# Side-chain substitutions in a nanobody against a Tunicatimonas DUF4269 protein

A binder has to replace the water on a protein surface with something more favorable. Where helices, strands and loops present nonpolar, polar and charged groups close together, each incoming side chain must fit in both shape and chemistry. Here a nanobody (VHH) faces that problem on a DUF4269 domain-containing protein from Tunicatimonas. All structures and binding outcomes below come from computation, not measurement.

The target, possibly a single domain of the protein: MDFTNPDYLKTGNERQQQAYHAINQLAVFATLAPYNPVLTGTIPIGIDIPGSDLDIICEVYQPDAFIQDVKARFGYLPGFSVRQTVVQELPTVIINFCYQGWPFELFGQPLPATRQVAYRHMMIEHRILQLASPDFRLVIRQLKQAGMKTEPVFAHLLHLPNSPYDALLALAPFSDEQLFQLLSKNGYTA

The starting nanobody: QVQLQESGGGLVQAGGSLRLSCAASGSIISLNDVTWYRQAPGKQREWVATMYSKGLKFYASSVEGRFTLSRDNAKNTVYLQMNSLKPEDTAVYYCNLGSRYFSYWGQGTQVTVSS

Predicted starting complex, target first:
Amino acid sequence: MDFTNPDYLKTGNERQQQAYHAINQLAVFATLAPYNPVLTGTIPIGIDIPGSDLDIICEVYQPDAFIQDVKARFGYLPGFSVRQTVVQELPTVIINFCYQGWPFELFGQPLPATRQVAYRHMMIEHRILQLASPDFRLVIRQLKQAGMKTEPVFAHLLHLPNSPYDALLALAPFSDEQLFQLLSKNGYTA
Amino acid sequence: QVQLQESGGGLVQAGGSLRLSCAASGSIISLNDVTWYRQAPGKQREWVATMYSKGLKFYASSVEGRFTLSRDNAKNTVYLQMNSLKPEDTAVYYCNLGSRYFSYWGQGTQVTVSS
């Protein structure tokens, strides 16, 4: 699965197709093309719940220019806001707005999109979901509807020992056999 | 920047109780997930309990029924009430305010449970 190209959403489930429609109508990927945008989060991997955001990560080496570009194109949208901060010791721009009932979040760091933590979390979550039984997705959605965030849900269900966000990334070098054994130990295979 | 300060640790006999506090600078406790971890000497840091921003609470099986989370949003503080303490609860307890994008840690508070 190539998550760096949103075209997979066109042939996905109903929510993925609705997300694709909103992204395409807004031309957000075309507009942000200079920043190598990637859709991350729960929509791409099919564990979203009602109200889930469209989280788009971007490569941003010039925060002020990025903010100006985004504001010029999307600043009219409801809920538009900009925040500059430091995340993981990197200068970070976070921009929120709403379109067609979808909350959008743009997240910009001076780092290739595939090295950003949101992408890395999504990739290990995707690998786990490919190996897990269908019941795993159901339990994830139930816990998320009760108020848990995604990474904590995975860490909780797999009994991972450290901070959920670090613990989940620590699974990235695991083989598929090691991931399958972890799922089997916790009852999420077959 | 957010600063977290744990307090309430100490020496207690087995069967006793302690209440740990995690106070944050700024009014962010109610908007974020707060997690307690502990680390005994020579061991990996382990998850103890999490208070999610919407109030949902989860506990490690080793502490469920003995430890209770609560919060005071006006004081921007989360509490961990620890009852029926056992020697194996001896550790440095850390609070963490975290998400995919940020992670703030306190300095830790020592809990020692004597037999």

Numbering runs sequentially along each chain and follows no antibody scheme. Residues belong to the nanobody unless identified as the target's. Each step alters the parent sequence, meaning the best design so far, and is compared with it. The first parent is the starting nanobody, which has no reliably modelled position on the target.

Step 1. Asp33→Tyr/Arg100→Lys/Tyr101→Arg reduces predicted binding relative to the parent sequence. The variant trades an acid for an aromatic ring in CDR1, while in CDR3 it exchanges one base for another and replaces a ring with a positive charge. Neither design docks convincingly, so contacts cannot explain the loss, and no single substitution can be blamed. The parent stays.

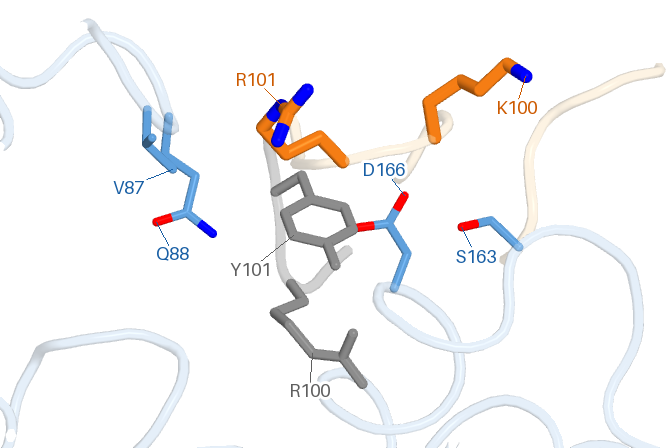
Arg100→Lys/Tyr101→Arg with the old binder laid onto the new pose, showing old side chains in gray, new ones in orange and target Val87, Gln88, Ser163 and Asp166 in blue. These views use one predicted model apiece and draw its polar contacts as dashes; a bond that most other predictions lack is treated as absent in the text.

Step 2. With Asn96→His in place, the target is predicted to be engaged about as well as by the parent sequence. This CDR3 substitution turns a small amide into a bulkier imidazole, and both can donate and accept hydrogen bonds. The pose remains uncertain, so the tie says little about which suits the site. Asn96 is retained.

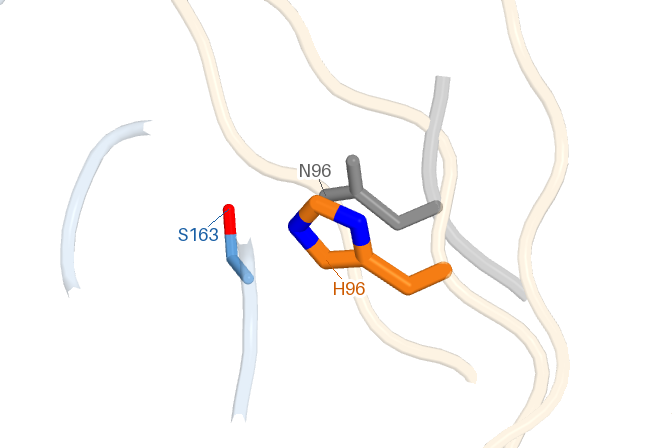
Asn96→His, drawn with target Ser163.

Step 3. The Ser99→Ala variant shows a loss in predicted affinity. It removes only a hydroxyl from CDR3. Such groups can help hold a loop in shape, but without a dependable pose for either design the cause is unknown. Ser99 stays.

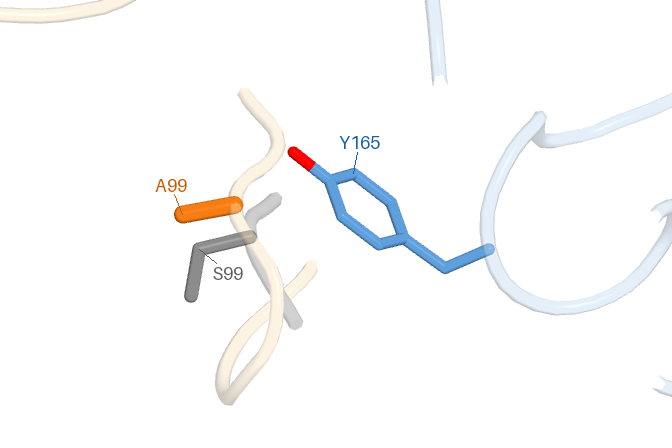
Ser99→Ala, drawn with target Tyr165.

Step 4. The computed outcome of Phe58→Tyr/Arg100→Phe/Tyr101→Val is a loss of engagement. CDR2 gains a hydroxyl, while CDR3 gives up a charge and a phenol for two nonpolar side chains. There is still no settled interface to inspect, and the three effects cannot be separated. None of the substitutions is carried forward.

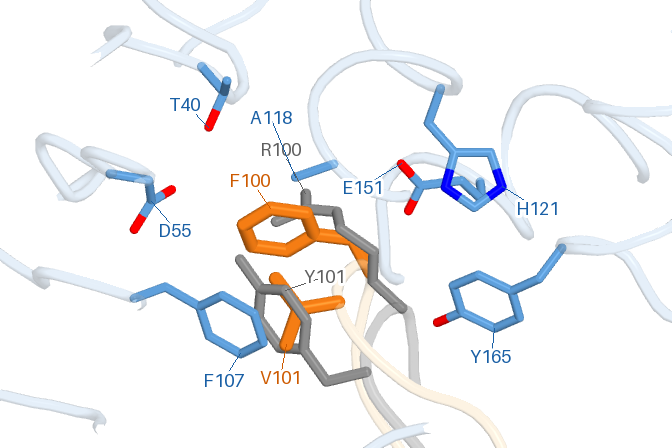
Arg100→Phe/Tyr101→Val, with target residues including Phe107, Ala118, His121, Glu151 and Tyr165.

Step 5. The Leu56→Val variant is predicted to bind far better than the parent sequence. The nanobody now takes up a defined pose, in which Val56 of CDR2 only grazes target Ala146 and Gly147. So light a contact hardly accounts for so large a gain. Valine is shorter than leucine and branches nearer the backbone, so it may remove an obstruction or favor a loop shape that lets other residues dock. This variant becomes the parent.

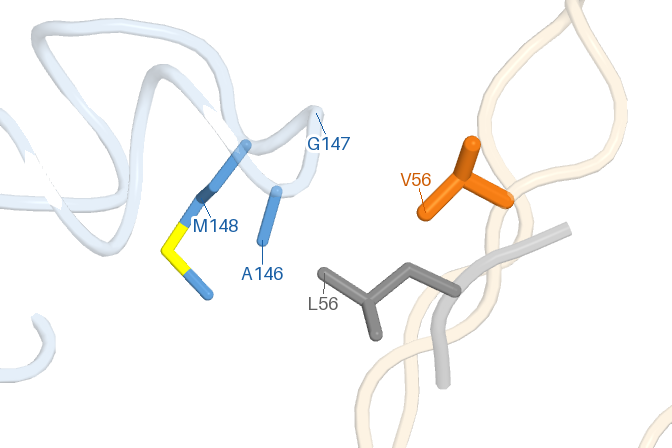
Leu56→Val, drawn with target Ala146, Gly147 and Met148.

Step 6. In the Asn96→His variant of the new parent, the modelled interaction is weakened. Asn96 has no consistent partner on the target at this stage, and His96 merely brushes target Ser163, a loop residue. The contacts offer no clear cause, though the ring may be awkward to accommodate now that the proteins meet in a defined way. The substitution is dropped.

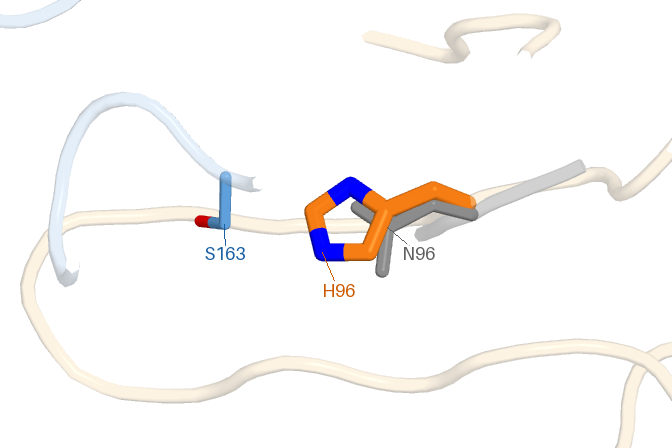
Asn96→His beside target Ser163.

Step 7. Lys54→Trp improves predicted binding. Lys54 in CDR2 makes no lasting contact, whereas Trp54 lies against target Gly147 and Lys149 and hydrogen-bonds to the backbone of that glycine. Nearby, Tyr52 gains a hydrogen bond to the backbone of target Lys149. Glycine leaves the main chain exposed, which plausibly suits a flat indole with its own hydrogen-bond donor. Removing a positive charge near a target lysine may also help. Trp54 joins the parent sequence.

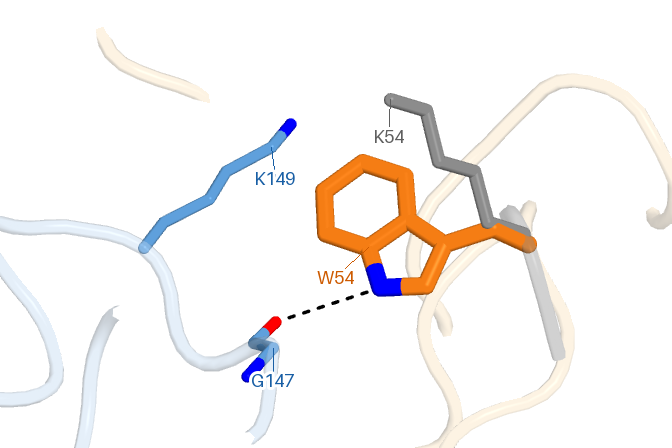
Lys54→Trp, drawn with target Gly147 and Lys149.

Step 8. With Asn96→His in the Trp54 background, the target is predicted to be engaged far worse than by the parent sequence. Again the asparagine has no stable contact and the histidine only skims target Ser163, but this time framework Tyr37 also loses its packing against that serine. One reading is that the extra bulk matters little in an unsettled complex and more as the fit becomes better defined. A substitution that is neutral in one background can therefore be costly in another. Asn96 stays.

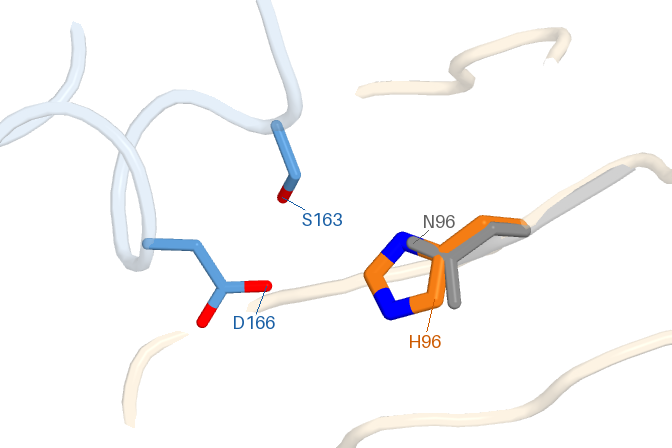
Asn96→His with the old binder laid onto the new pose, alongside target Ser163 and Asp166.

Step 9. The Arg100→Lys variant shows a large loss in predicted affinity. In the parent, Arg100 of CDR3 rests against the target's helical residues Val117, Ala118, His121 and Tyr165 and forms a salt bridge with target Glu151. With lysine, the complex no longer has a reliable pose. Since the charge is unchanged, the site appears to need arginine's reach and its flat guanidinium group, which can pack against rings while donating hydrogen bonds. Arg100 is retained.

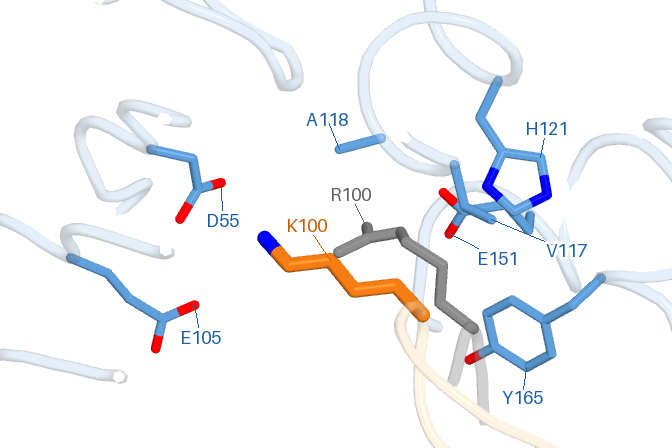
Arg100→Lys, with target residues including Val117, Ala118, His121, Glu151 and Tyr165.

Step 10. The computed outcome of Arg100→Pro is a large loss of engagement. The defined pose again disappears, and with it the arginine's packing and its salt bridge to target Glu151. Proline has neither the length nor the charge, and it constrains the CDR3 backbone. Together with the lysine result, this suggests that Arg100 anchors the complex. The parent is unchanged.

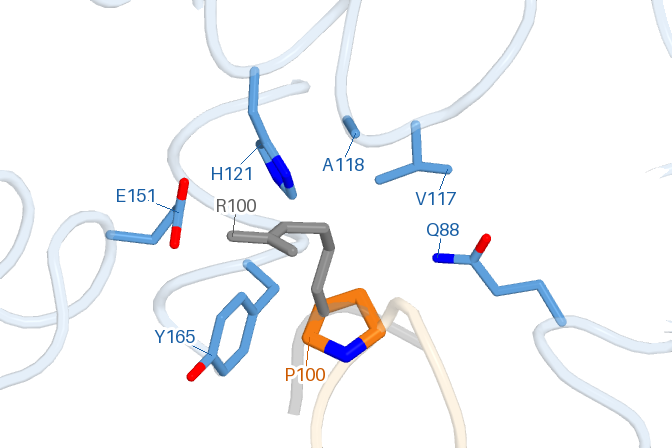
Arg100→Pro, drawn with target Gln88, Val117, Ala118, His121, Glu151 and Tyr165.

Step 11. The Phe102→Trp variant is expected to bind better than the parent sequence. Phe102 in CDR3 finds no regular contact, but the larger indole reaches Val87 on a target strand. Covering this nonpolar side chain probably supplies the gain, which comes even though Arg100 loses its packing against target His121. Trp102 is carried forward.

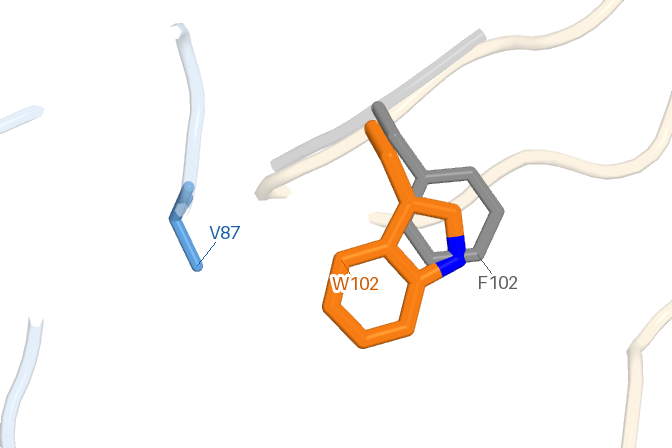
Phe102→Trp, drawn with target Val87.

Step 12. In the Leu31→Asp/Phe58→Arg/Ser103→Lys variant, the modelled interaction is strengthened. Position 31 in CDR1 has no persistent contact as either residue. In CDR2, Phe58 lies on target Ala146, Gly147 and Met148, whereas Arg58 packs against target His159. In CDR3, Lys103 forms a salt bridge with target Asp166 where serine had no steady partner. The whole nanobody also shifts. Asp33 gives up a salt bridge with target Lys149 and settles against target Pro152 and Pro164. Thr35 takes over from Tyr37 against target Ser163, and Gln44 leaves target Pro161. The new charge pair and the reseating may both contribute, but no substitution can be credited alone. All three enter the parent sequence.

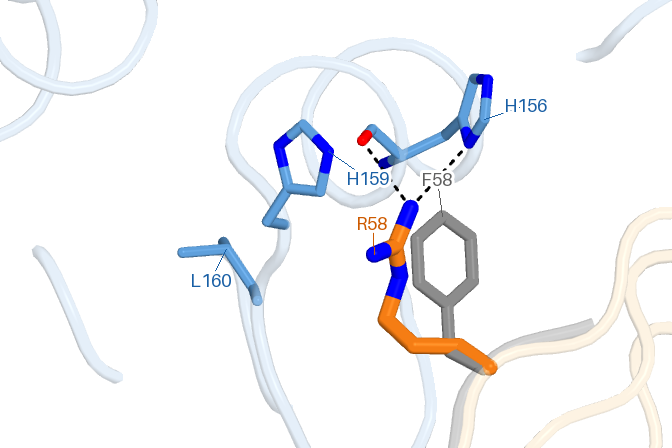
Phe58→Arg with the old binder laid onto the new pose, alongside target His156, His159 and Leu160.

Step 13. Trp54→Phe does essentially nothing to predicted binding. In the shifted pose, Trp54 packs against target Met148, Pro152 and His156. Phenylalanine keeps the methionine and histidine contacts but loses the proline. An aromatic face seems to be enough here, without the full indole. With no gain on offer, Trp54 stays.

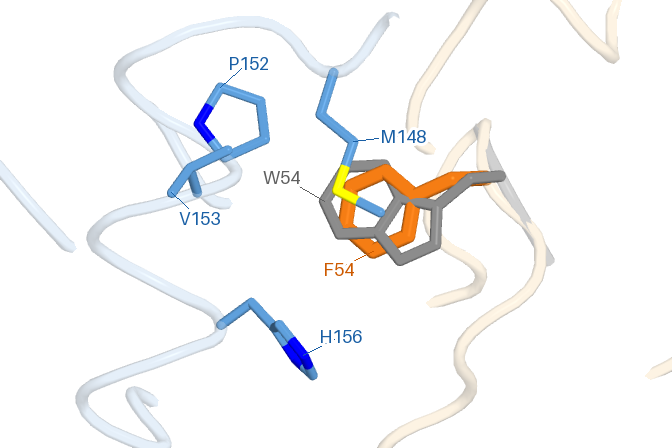
Trp54→Phe, drawn with target Met148, Pro152, Val153 and His156.

Step 14. With Tyr52→Asp in place, the target is predicted to be engaged far worse than by the parent sequence. Tyr52 in CDR2 packs against target Pro152, His156 and Pro164 and hydrogen-bonds to the backbone of that histidine. Aspartate keeps only the contact with target Pro152. The losses spread, as Asp33, Trp54 and Arg58 part from target Pro152, His156 and His159, respectively. New contacts from Thr50 to the backbone of target Asn162, Trp54 to target Gly147 and Val56 to target Met148 do not compensate. A short carboxylate probably cannot fill the ring's space and is costly to strip of water between prolines. Tyr52 is retained.

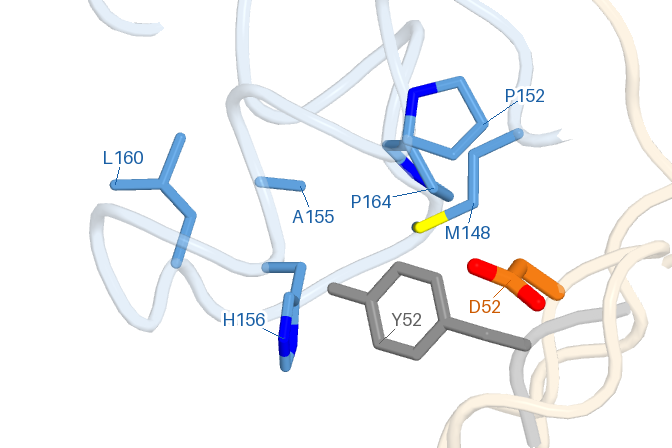
Tyr52→Asp, drawn with target Met148, Pro152, Ala155, His156, Leu160 and Pro164.

Step 15. The Trp54→Lys/Arg58→Phe/Trp102→Phe variant, which restores three starting residues, shows a large loss in predicted affinity. Lys54 loses the tryptophan's hold on target Met148, Pro152 and His156, and Phe102 loses the packing against target Val87 and Ile94. Phe58 leaves target His159 for target Ala146, Gly147 and Met148. The pose moves back toward its earlier arrangement: Asp33 leaves the target prolines to pair with target Lys149, Thr35 leaves target Ser163, Gln44 returns to target Pro161, and Arg45 forms a main-chain hydrogen bond with target Asn162. The result agrees with the earlier gains from each tryptophan, although the loss cannot be apportioned. The parent stands.

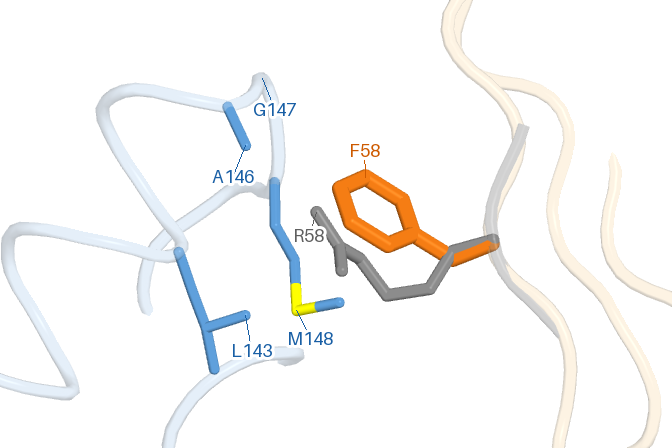
Arg58→Phe with the old binder laid onto the new pose, alongside target Leu143, Ala146, Gly147 and Met148.

Step 16. The computed outcome of Tyr101→Ser is a loss of engagement. Tyr101 in CDR3 spans a nonpolar patch formed by the target's strand residues Val87 and Phe107 and its helical Val117. Serine reaches only target Val87. It still offers a hydroxyl, so the missing ring is the likely cause. Tyr101 stays.

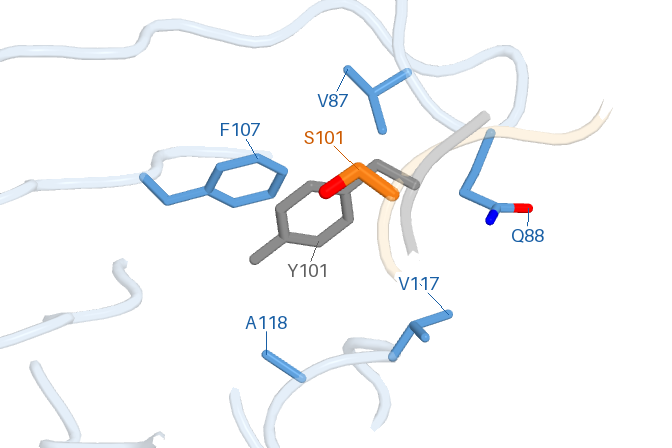
Tyr101→Ser, drawn with target Val87, Gln88, Phe107, Val117 and Ala118.

Step 17. The Arg58→His variant is predicted to bind about as well as the parent sequence. Like arginine, histidine packs against target His159, and it adds packing and a hydrogen bond with target His156. More contacts need not mean better predicted binding, perhaps because a new hydrogen bond only replaces one made with water. Arg58 is retained.

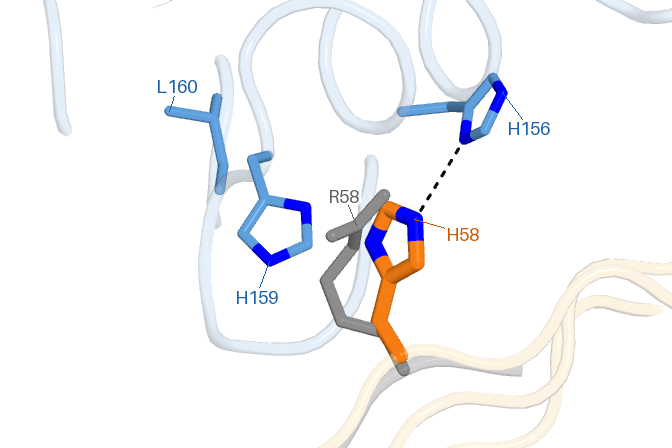
Arg58→His, drawn with target His156, His159 and Leu160.

The best design overall is the one from step 12, carrying Leu31→Asp/Lys54→Trp/Leu56→Val/Phe58→Arg/Phe102→Trp/Ser103→Lys. It is predicted to bind far better than the starting nanobody, and its interface is modelled with confidence.

Its sequence: QVQLQESGGGLVQAGGSLRLSCAASGSIISDNDVTWYRQAPGKQREWVATMYSWGVKRYASSVEGRFTLSRDNAKNTVYLQMNSLKPEDTAVYYCNLGSRYWKYWGQGTQVTVSS

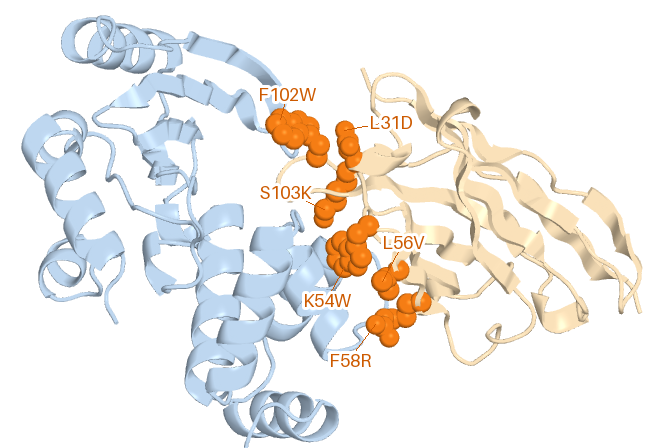
The whole final complex, with the target in pale blue, the nanobody in pale orange and the side chains that differ from the start as orange spheres.

In CDR3, the predictions favor arginine at 100, paired with target Glu151 and packed against target Ala118, His121 and Tyr165. They favor large aromatics beside it, with Tyr101 and Trp102 covering target Val87, Ile94, Phe107 and Val117. Lys103 pairs with target Asp166, though its value is not isolated.

In CDR2, they favor tyrosine at 52 against target Pro152, His156 and Pro164, either tryptophan or phenylalanine at 54, and valine over leucine at 56. Arginine and histidine serve about equally at 58, next to target His159. The target's stretch from Pro161 to Pro164 meets Asp33, Thr35, Thr50 and framework Tyr37 and Trp47. It also meets the compact amide of Asn96, which hydrogen-bonds to target Ser163 in the final model.

The predictions disfavor lysine or proline at 100, small polar replacements for the rings at 52 and 101, a return to lysine at 54, and histidine at 96 once the pose is defined. Overall, they favor aromatic rings over this target's nonpolar patches and long basic side chains at its acids, with shape mattering even when the charge already matches.